The target is the phage gp6-like head-tail connector protein from Phyllobacteriaceae, with the sequence: MAVNLADLKAECRVLHSHEDTLLQRKLDTAKIFVESRIGQKLDEFEDGVPAPLDEAVLKVAAHLYEWRGVASETALTQIPEGFRALVNIYRKRPFA

The starting nanobody, numbered sequentially along its chain, is: QVQLVETGGGSVQAGDSLTLSCAASERISSFVAIGWYRQVPGKEREPVAALTIRLGRANYADSVEGRFTISRDNAKNTMYLRMSSLKPEDTAVYYCAANRDPSSYSNYQYWGQGTQVTVSS

The predicted pose of the binder on its target:
């Protein structure tokens, strides 16, 4: 099970519920972004999502929330390069 | 049914510390998130702190940041709110709450009956 809305709300320091739909959309976008970089779905990890990937999803989603007045495509171009190095560790390998 | 029971409330002086406990009738690990709320008579119940269970991430209201700490003890099946540097404006009835439904992230289904905290000048 991947990062959930409660986790993202904690990352963004949001205790109220009136932005839950917005936050969920940002979380969904962040999951897709991370999955595109590693080449597989987060729910395909048999032993659960590795902690660095949970962190990557949270950081991307929180970034999208901070930049919520800007189109998500534009906000994604501002994600720090260190993110890429982190997720590349988990890039899906070709079948042998 | 999940039952939550708060203890540890009482009357203290400004600047004192107090730790609230919330015993759960089911394992803490079965929850998605746990939290503490408070209510002053005549006002809406407000969130104070929340803790996500799988990732262990805590979040606090601005008014208590740096003074309160939410935690849990899985072996004792109990969650805690450590309150330090208490102020008269922290006077309220404190409730613990839990969410177990992963499809209902923003809703707390289970609530305690509350414990009174009174902080005197």
């Amino acid at each position: 099970m991947a990062v959930n809305l409660a986790d993202l709300k904690a990352e963004c320091r949001v205790l109220h519920s009136h932005e839950d739909t917005l936050l969920q959309r940002k979380l969904d976008t962040a999951k897709i972004f991370v999955e595109s970089r590693i080449g597989q779905k987060l729910d395909e990890f048999e032993d659960g999502v590795p902690a660095p990937l949970d962190e990557a999803v949270l950081k991307v989603a929180a970034h999208l929330y901070e930049w919520r007045g800007v189109a998500s495509e534009t906000a994604l171009t501002q994600i720090p390069e260190g993110f890429r190095a982190l997720v590349n560790i988990y890039r899906k390998r070709p079948f042998a | 049914q999940v039952q939550l029971v708060e203890t540890g409330g009482g009357s203290v002086q400004a600047g004192d510390s107090l730790t609230l406990s919330c015993a759960a009738s089911e394992r803490i690990s079965s929850f998605v998130a746990i939290g503490w709320y408070r209510q002053v008579p005549g006002k809406e119940r407000e969130p104070v702190a929340a803790l996500t269970i799988r990732l262990g991430r805590a979040n606090y209201a601005d008014s208590v940041e740096g003074r309160f700490t939410i935690s849990r003890d899985n072996a004792k099946n109990t969650m805690y709110l450590r309150m330090s540097s208490l102020k008269p404006e922290d006077t309220a009835v404190y409730y613990c709450a839990a969410n177990r439904d992963p499809s209902s992230y923003s809703n707390y289904q289970y609530w305690g009956q509350g414990t009174q905290v009174t902080v005197s000048s």

All structures and changes in binding described here are computed, not measured.

The first mutant carries L55F and R57Y in the binder's CDR2, where L55 rests against target D7 and R57 forms salt bridges with target E11 and E55 while touching L58. This form is predicted to grip the target less tightly than the starting nanobody, which remains the working design. It cannot be placed reliably on the target. Lost charge pairing may contribute, but the two mutations cannot be separated.

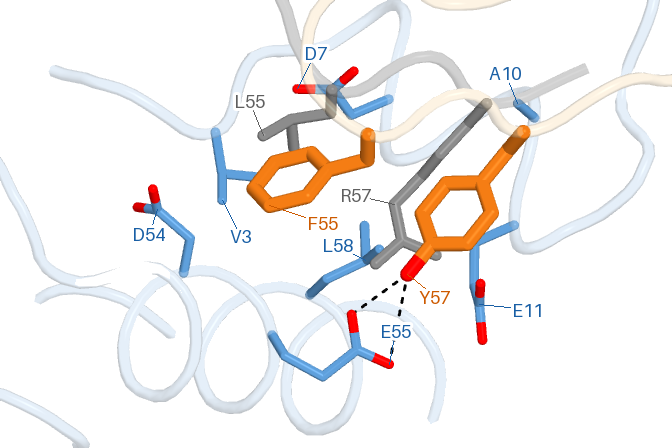
L55F and R57Y beside target D7, E11, E55 and L58, with old side chains gray, new ones orange and target residues blue. Throughout, dashed lines are the polar contacts of just the one model drawn; the discussion ignores those that don't recur across predictions.

N59R replaces a CDR2 asparagine that hydrogen-bonds to the target backbone at K9 and V14 and lies against A10, R13 and L15. After this mutation, the modelled binder holds on more loosely than the working design. No dependable pose emerges; arginine may be too long for this site, or repelled by target R13.

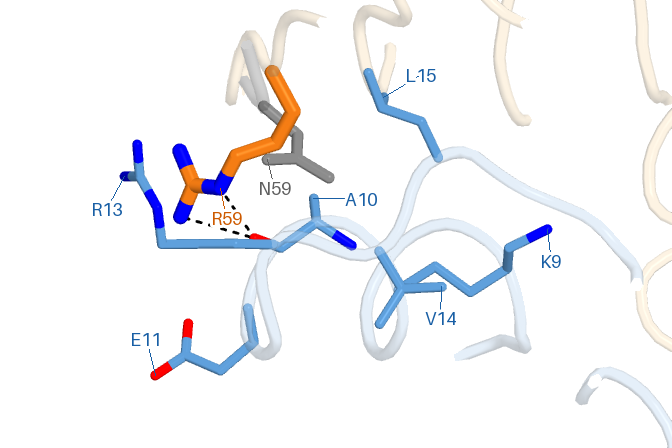
N59R among target K9, A10, R13, V14 and L15.

R54Y alters a CDR2 arginine that pairs with target D54 and hydrogen-bonds to the backbone of target M1 and A2. Predicted binding improves greatly, and the mutant becomes the working design. The tyrosine hydrogen-bonds to target D54 and the M1 backbone and lies against M1, A2, V3 and D7, while binder L55 gains a backbone hydrogen bond to target D7. Broad aromatic packing apparently outweighs the lost salt bridge.

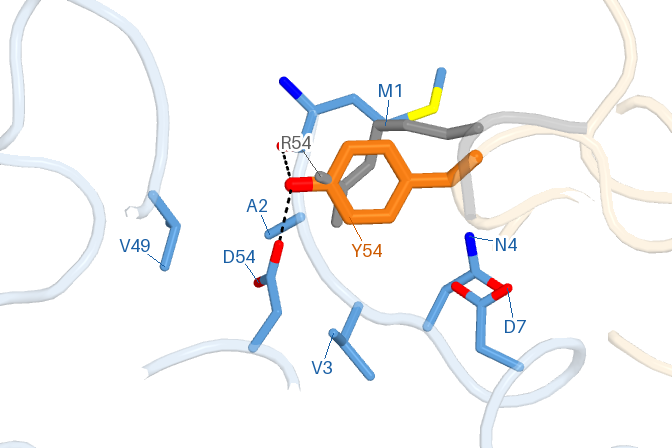
R54Y beside target M1, A2, V3, D7 and D54.

T52W and Y54E change that tyrosine and a CDR2 threonine that contacts target A6 and hydrogen-bonds to D7. Of the two designs, the working design is by far the better predicted binder. The mutant's placement is uncertain. Tryptophan may crowd the target helix, and glutamate would face the acidic target residues D7 and D54.

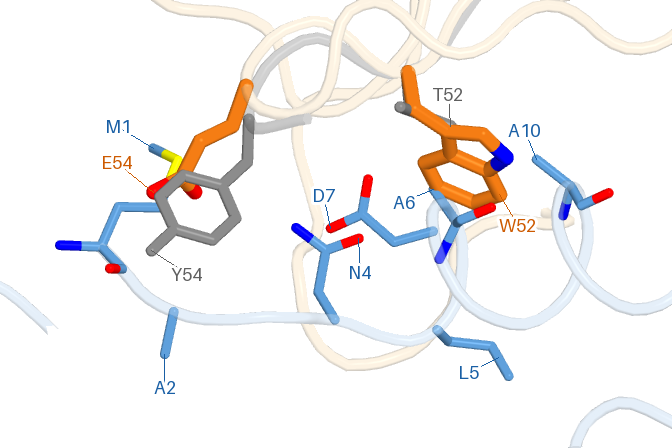
T52W and Y54E laid onto the earlier pose, near target M1, A6 and D7.

L55F is next paired with N59S. Binder L55 touches target D7 and L58, while N59 contacts target A10, R13 and L15 and bonds to the V14 backbone. This form is expected to grip far less tightly. Without a trustworthy pose, a bulky ring at 55 and reduced packing at 59 are both possible causes.

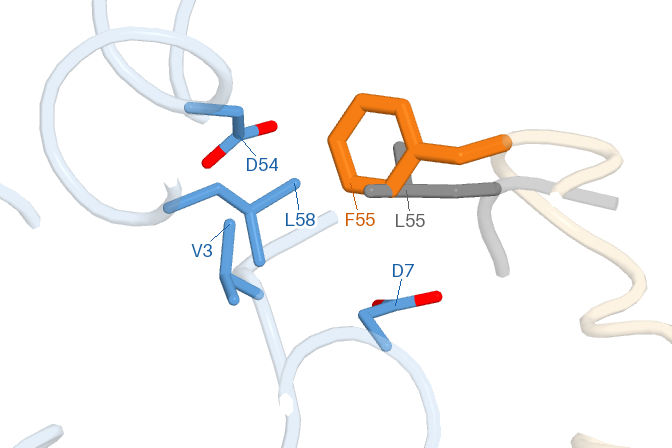
L55F beside target V3, D7, D54 and L58.

S103T and S104G replace two CDR3 serines that make no consistent target contact. With these mutations, the binder is predicted to hold on more tightly, and both are carried forward. T103 forms a backbone-to-backbone hydrogen bond with target L5, and G104 grazes target L5 and A6. The pair may help the loop settle against the helix, although neither can be credited alone.

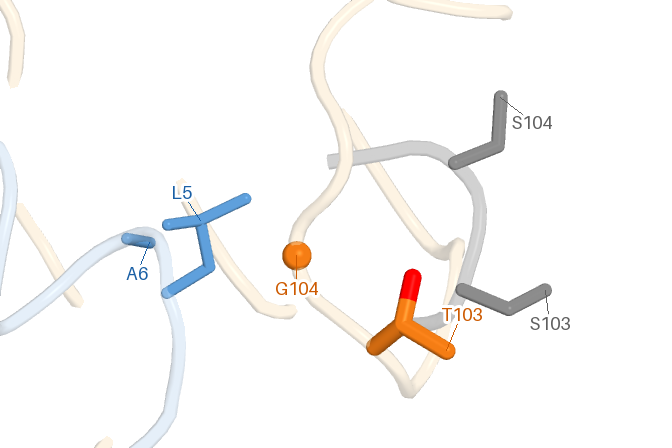
S103T and S104G beside target L5 and A6.

S106G removes the side chain of a CDR3 serine that hydrogen-bonds to target K9 and D20 and touches S17. Computed binding deteriorates sharply. The glycine makes no lasting contact, and binder framework residue D62 loses its salt bridge to target R13. In this sequence, nothing seems to replace the serine's polar anchoring.

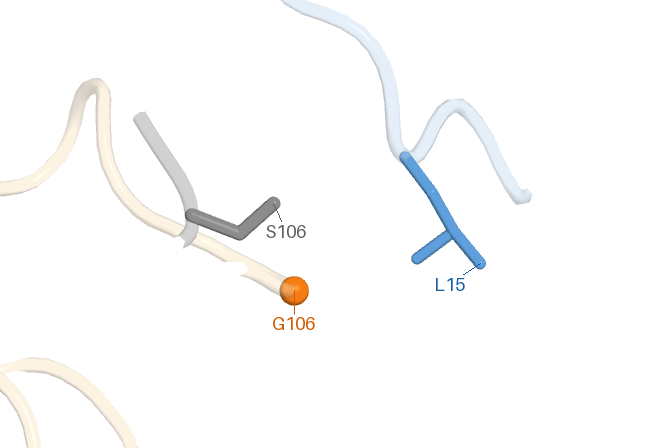
S106G, with the old binder laid onto the new pose and target L15 drawn.

A50R and N59D alter a CDR2 alanine that brushes target L15 and the asparagine bonded to the target V14 backbone. Between mutant and working design, the prediction strongly favors the working design. The new contacts are unresolved, but arginine may not fit, and aspartate cannot donate a side-chain hydrogen bond as asparagine does.

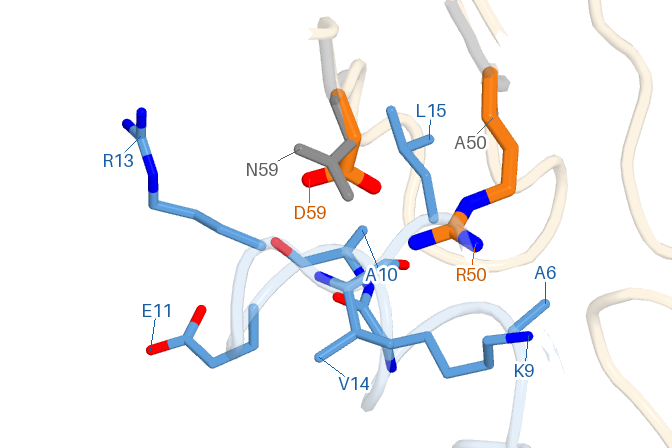
A50R and N59D laid onto the earlier pose, near target A10, R13, V14 and L15.

V32A shortens a CDR1 valine that skims target N4 and A6, while R57K replaces the arginine paired with target E11 and E55. The modelled grip of this form is weaker. K57 contacts target A10 and L58 but keeps only the E11 salt bridge, A32 merely grazes target A6, and binder Y105 loses its packing against target L5. Either mutation could be responsible.

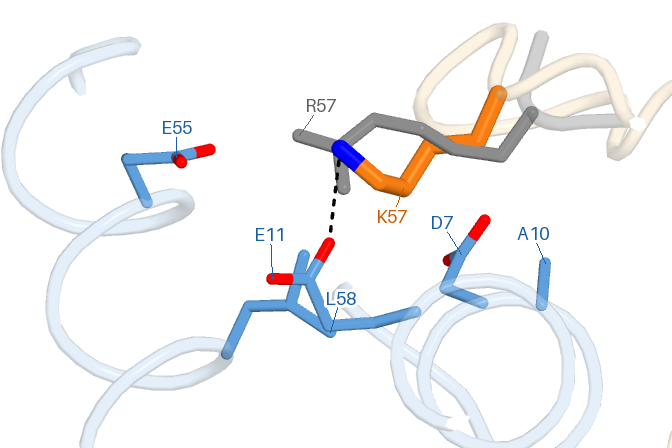
R57K beside target A10, E11, E55 and L58.

V32A is then combined with N107D, at a CDR3 position without steady target contact. After these mutations, the binder is expected to hold on more loosely. D107 gains a hydrogen bond to target S17 and A32 still skims target N4 and A6, so the contacts do not explain the loss. V32A, shared with the preceding mutant, is suspect but never tested alone.

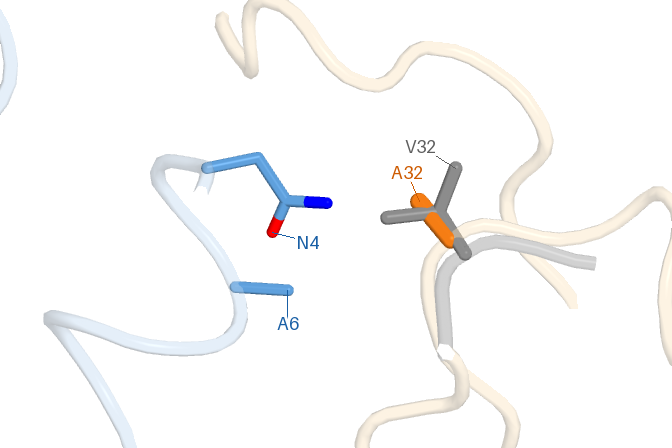
V32A beside target N4 and A6.

S106G and N107D together replace the serine bonded to target K9 and D20 and its unengaged neighbor. Predicted binding improves, and both enter the working design. The G106 backbone hydrogen-bonds to target D20, and D107 to target S17. New hydrogen bonds also join the backbones of binder T103 and target A6, and link binder Y105 to target T21. Since S106G alone fares poorly, aspartate plausibly supplies an anchor that makes glycine's flexibility acceptable.

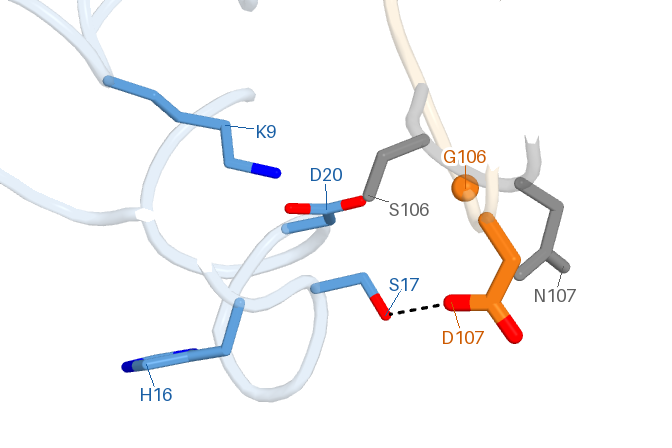
S106G and N107D beside target K9, H16, S17 and D20.

Y54D and T103V change the tyrosine covering the target's N-terminus and the threonine whose backbone bonds to target L5 and A6. Of the two designs, the working design is much the stronger computed binder. No reliable complex is obtained. Losing the ring and placing an acid near target D7 and D54 is a likely cost, though valine may contribute.

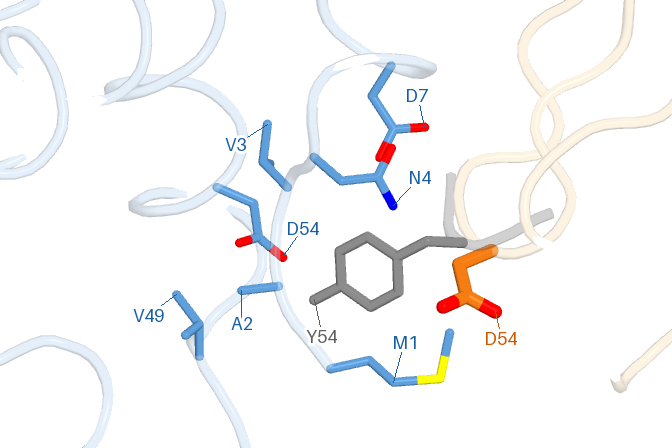
Y54D laid onto the earlier pose, near target M1, V3, D7 and D54.

Y105F and D107F both lie in CDR3, where Y105 rests against target L5 and D20 and hydrogen-bonds to T21, and D107 bonds to target S17. This form is predicted to grip far less tightly. Its pose is uncertain, but phenylalanine can make neither side-chain hydrogen bond, which may unmoor the loop.

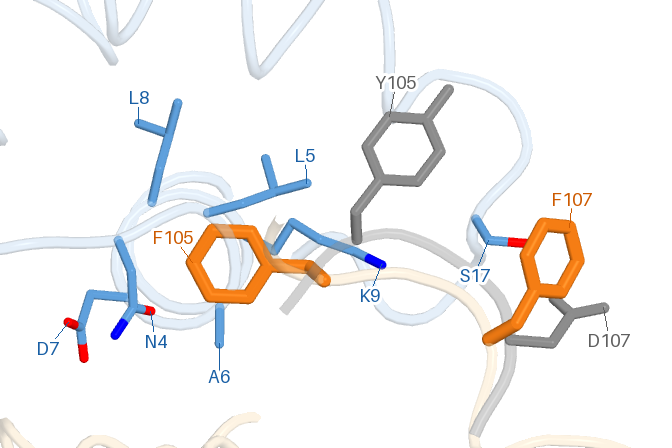
Y105F and D107F laid onto the earlier pose, near target L5, K9 and S17.

P102I replaces a CDR3 proline with no persistent target contact. After this mutation, the modelled binder holds on much more loosely. Isoleucine only grazes target N4. Binder Y105 gains contact with target Q24 but loses its bond to T21, and binder T103 loses its bond to target A6. Proline therefore seems to act by shaping the loop.

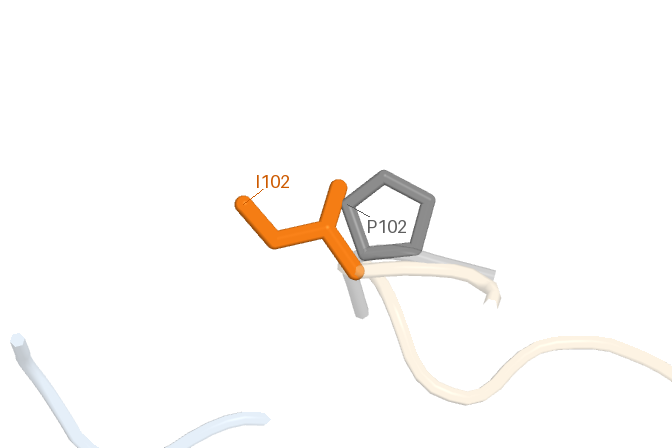
P102I, with no target residue near enough to be drawn.

T52E and R57K alter the threonine bonded to target D7 and the arginine bridging target E11 and E55. Expected binding deteriorates severely. The mutant has no convincing pose; repulsion between the new glutamate and target D7 is plausible, but lysine's share is unknown.

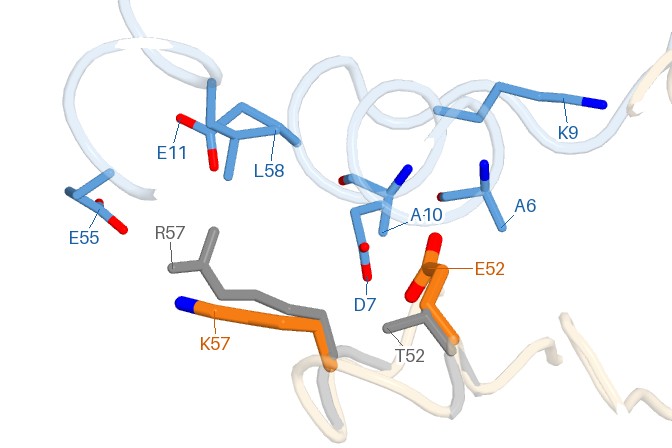
T52E and R57K laid onto the earlier pose, near target A6, D7, E11 and E55.

V32I and T52N modify the valine skimming target N4 and A6 and the threonine seated against target A6 and D7. Between the two designs, the prediction heavily favors the working design. New contacts cannot be assigned, although the space around target A6 may tolerate little change in shape.

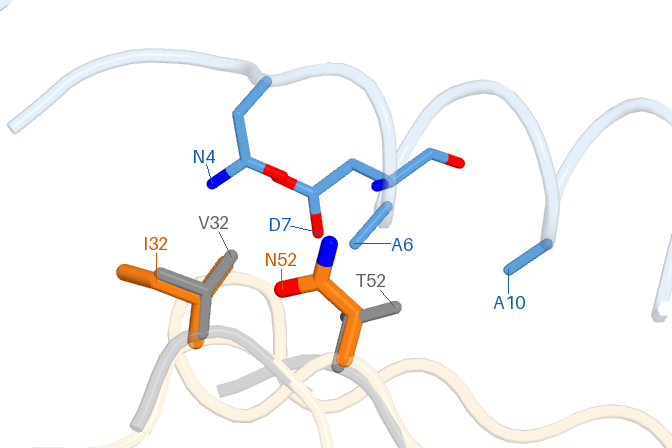
V32I and T52N laid onto the earlier pose, near target N4, A6 and D7.

Y54R and T103S replace the tyrosine on the target's N-terminus and the threonine bonded to target L5 and A6. This form has a far weaker predicted grip. R54 regains its salt bridge to target D54 but packs only against M1, and the backbone bonds from binder L55 to target D7 and from position 103 to target A6 disappear. Given the effect of R54Y alone, the reversal probably explains much of the loss.

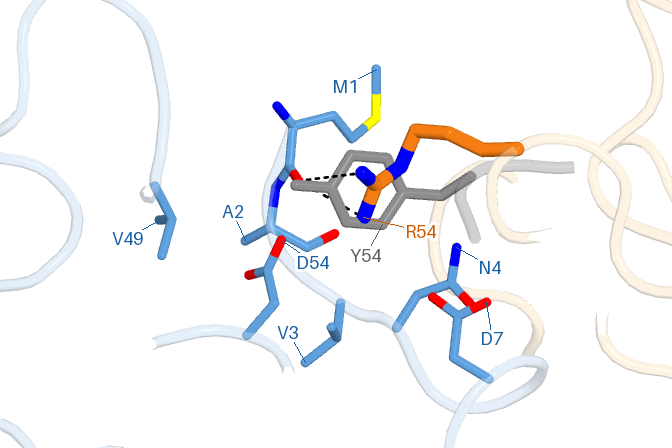
Y54R beside target M1, A2, V3, D7 and D54.

R57M and N59V put nonpolar residues in place of the arginine paired with target E11 and E55 and the asparagine bonded to target V14. The binder is predicted to hold on about as tightly as the working design, which is retained. M57 lies against target D7, A10, E11 and L58, and V59 against target A10, R13 and L15, while binder T103 loses its bond to target A6. Packing apparently compensates for the lost polar interactions.

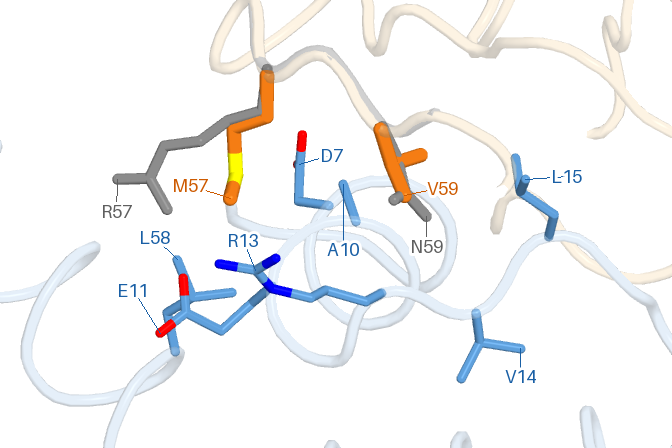
R57M and N59V beside target A10, E11, R13, L15 and L58.

The best design carries R54Y, S103T, S104G, S106G and N107D, and is predicted to bind far better than the starting nanobody, through a confidently modelled interface. Its sequence is: QVQLVETGGGSVQAGDSLTLSCAASERISSFVAIGWYRQVPGKEREPVAALTIYLGRANYADSVEGRFTISRDNAKNTMYLRMSSLKPEDTAVYYCAANRDPTGYGDYQYWGQGTQVTVSS

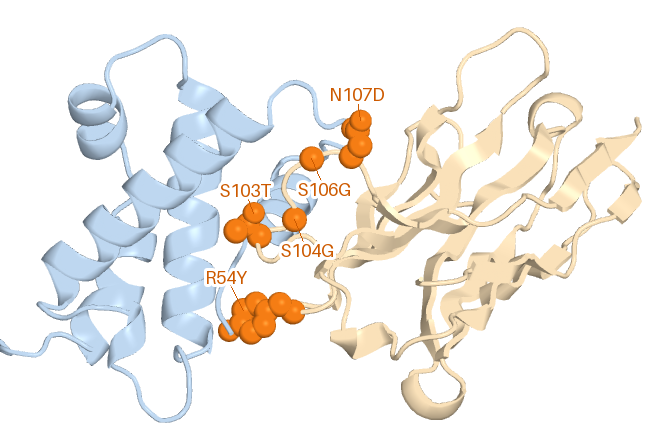
The whole final complex, with the target pale blue, the binder pale orange and side chains that differ from the start as orange spheres.

The predictions favor a binder that engages this target mainly through CDR2 and CDR3, supported by framework P47 against target L15 and framework D62 and E65 paired with target R13. In CDR2, they favor tyrosine at 54 to cover the target's N-terminus, with threonine at 52 and leucine at 55 against target D7. Binder positions 57 and 59 accept either arginine with asparagine or the nonpolar pair of methionine and valine. In CDR3, they favor proline at 102, threonine and glycine at 103 and 104 for a close backbone approach, a hydrogen-bonding tyrosine at 105, and glycine at 106 only alongside aspartate at 107.

The predictions disfavor arginine at binder positions 54 and 59 and isoleucine at 102. Less certainly, because the evidence comes from paired mutations, they also disfavor acids at 52, 54 or 59, added bulk at 50, 52 or 55, lysine at 57, replacement of V32, and loss of the polar groups at 105 and 107.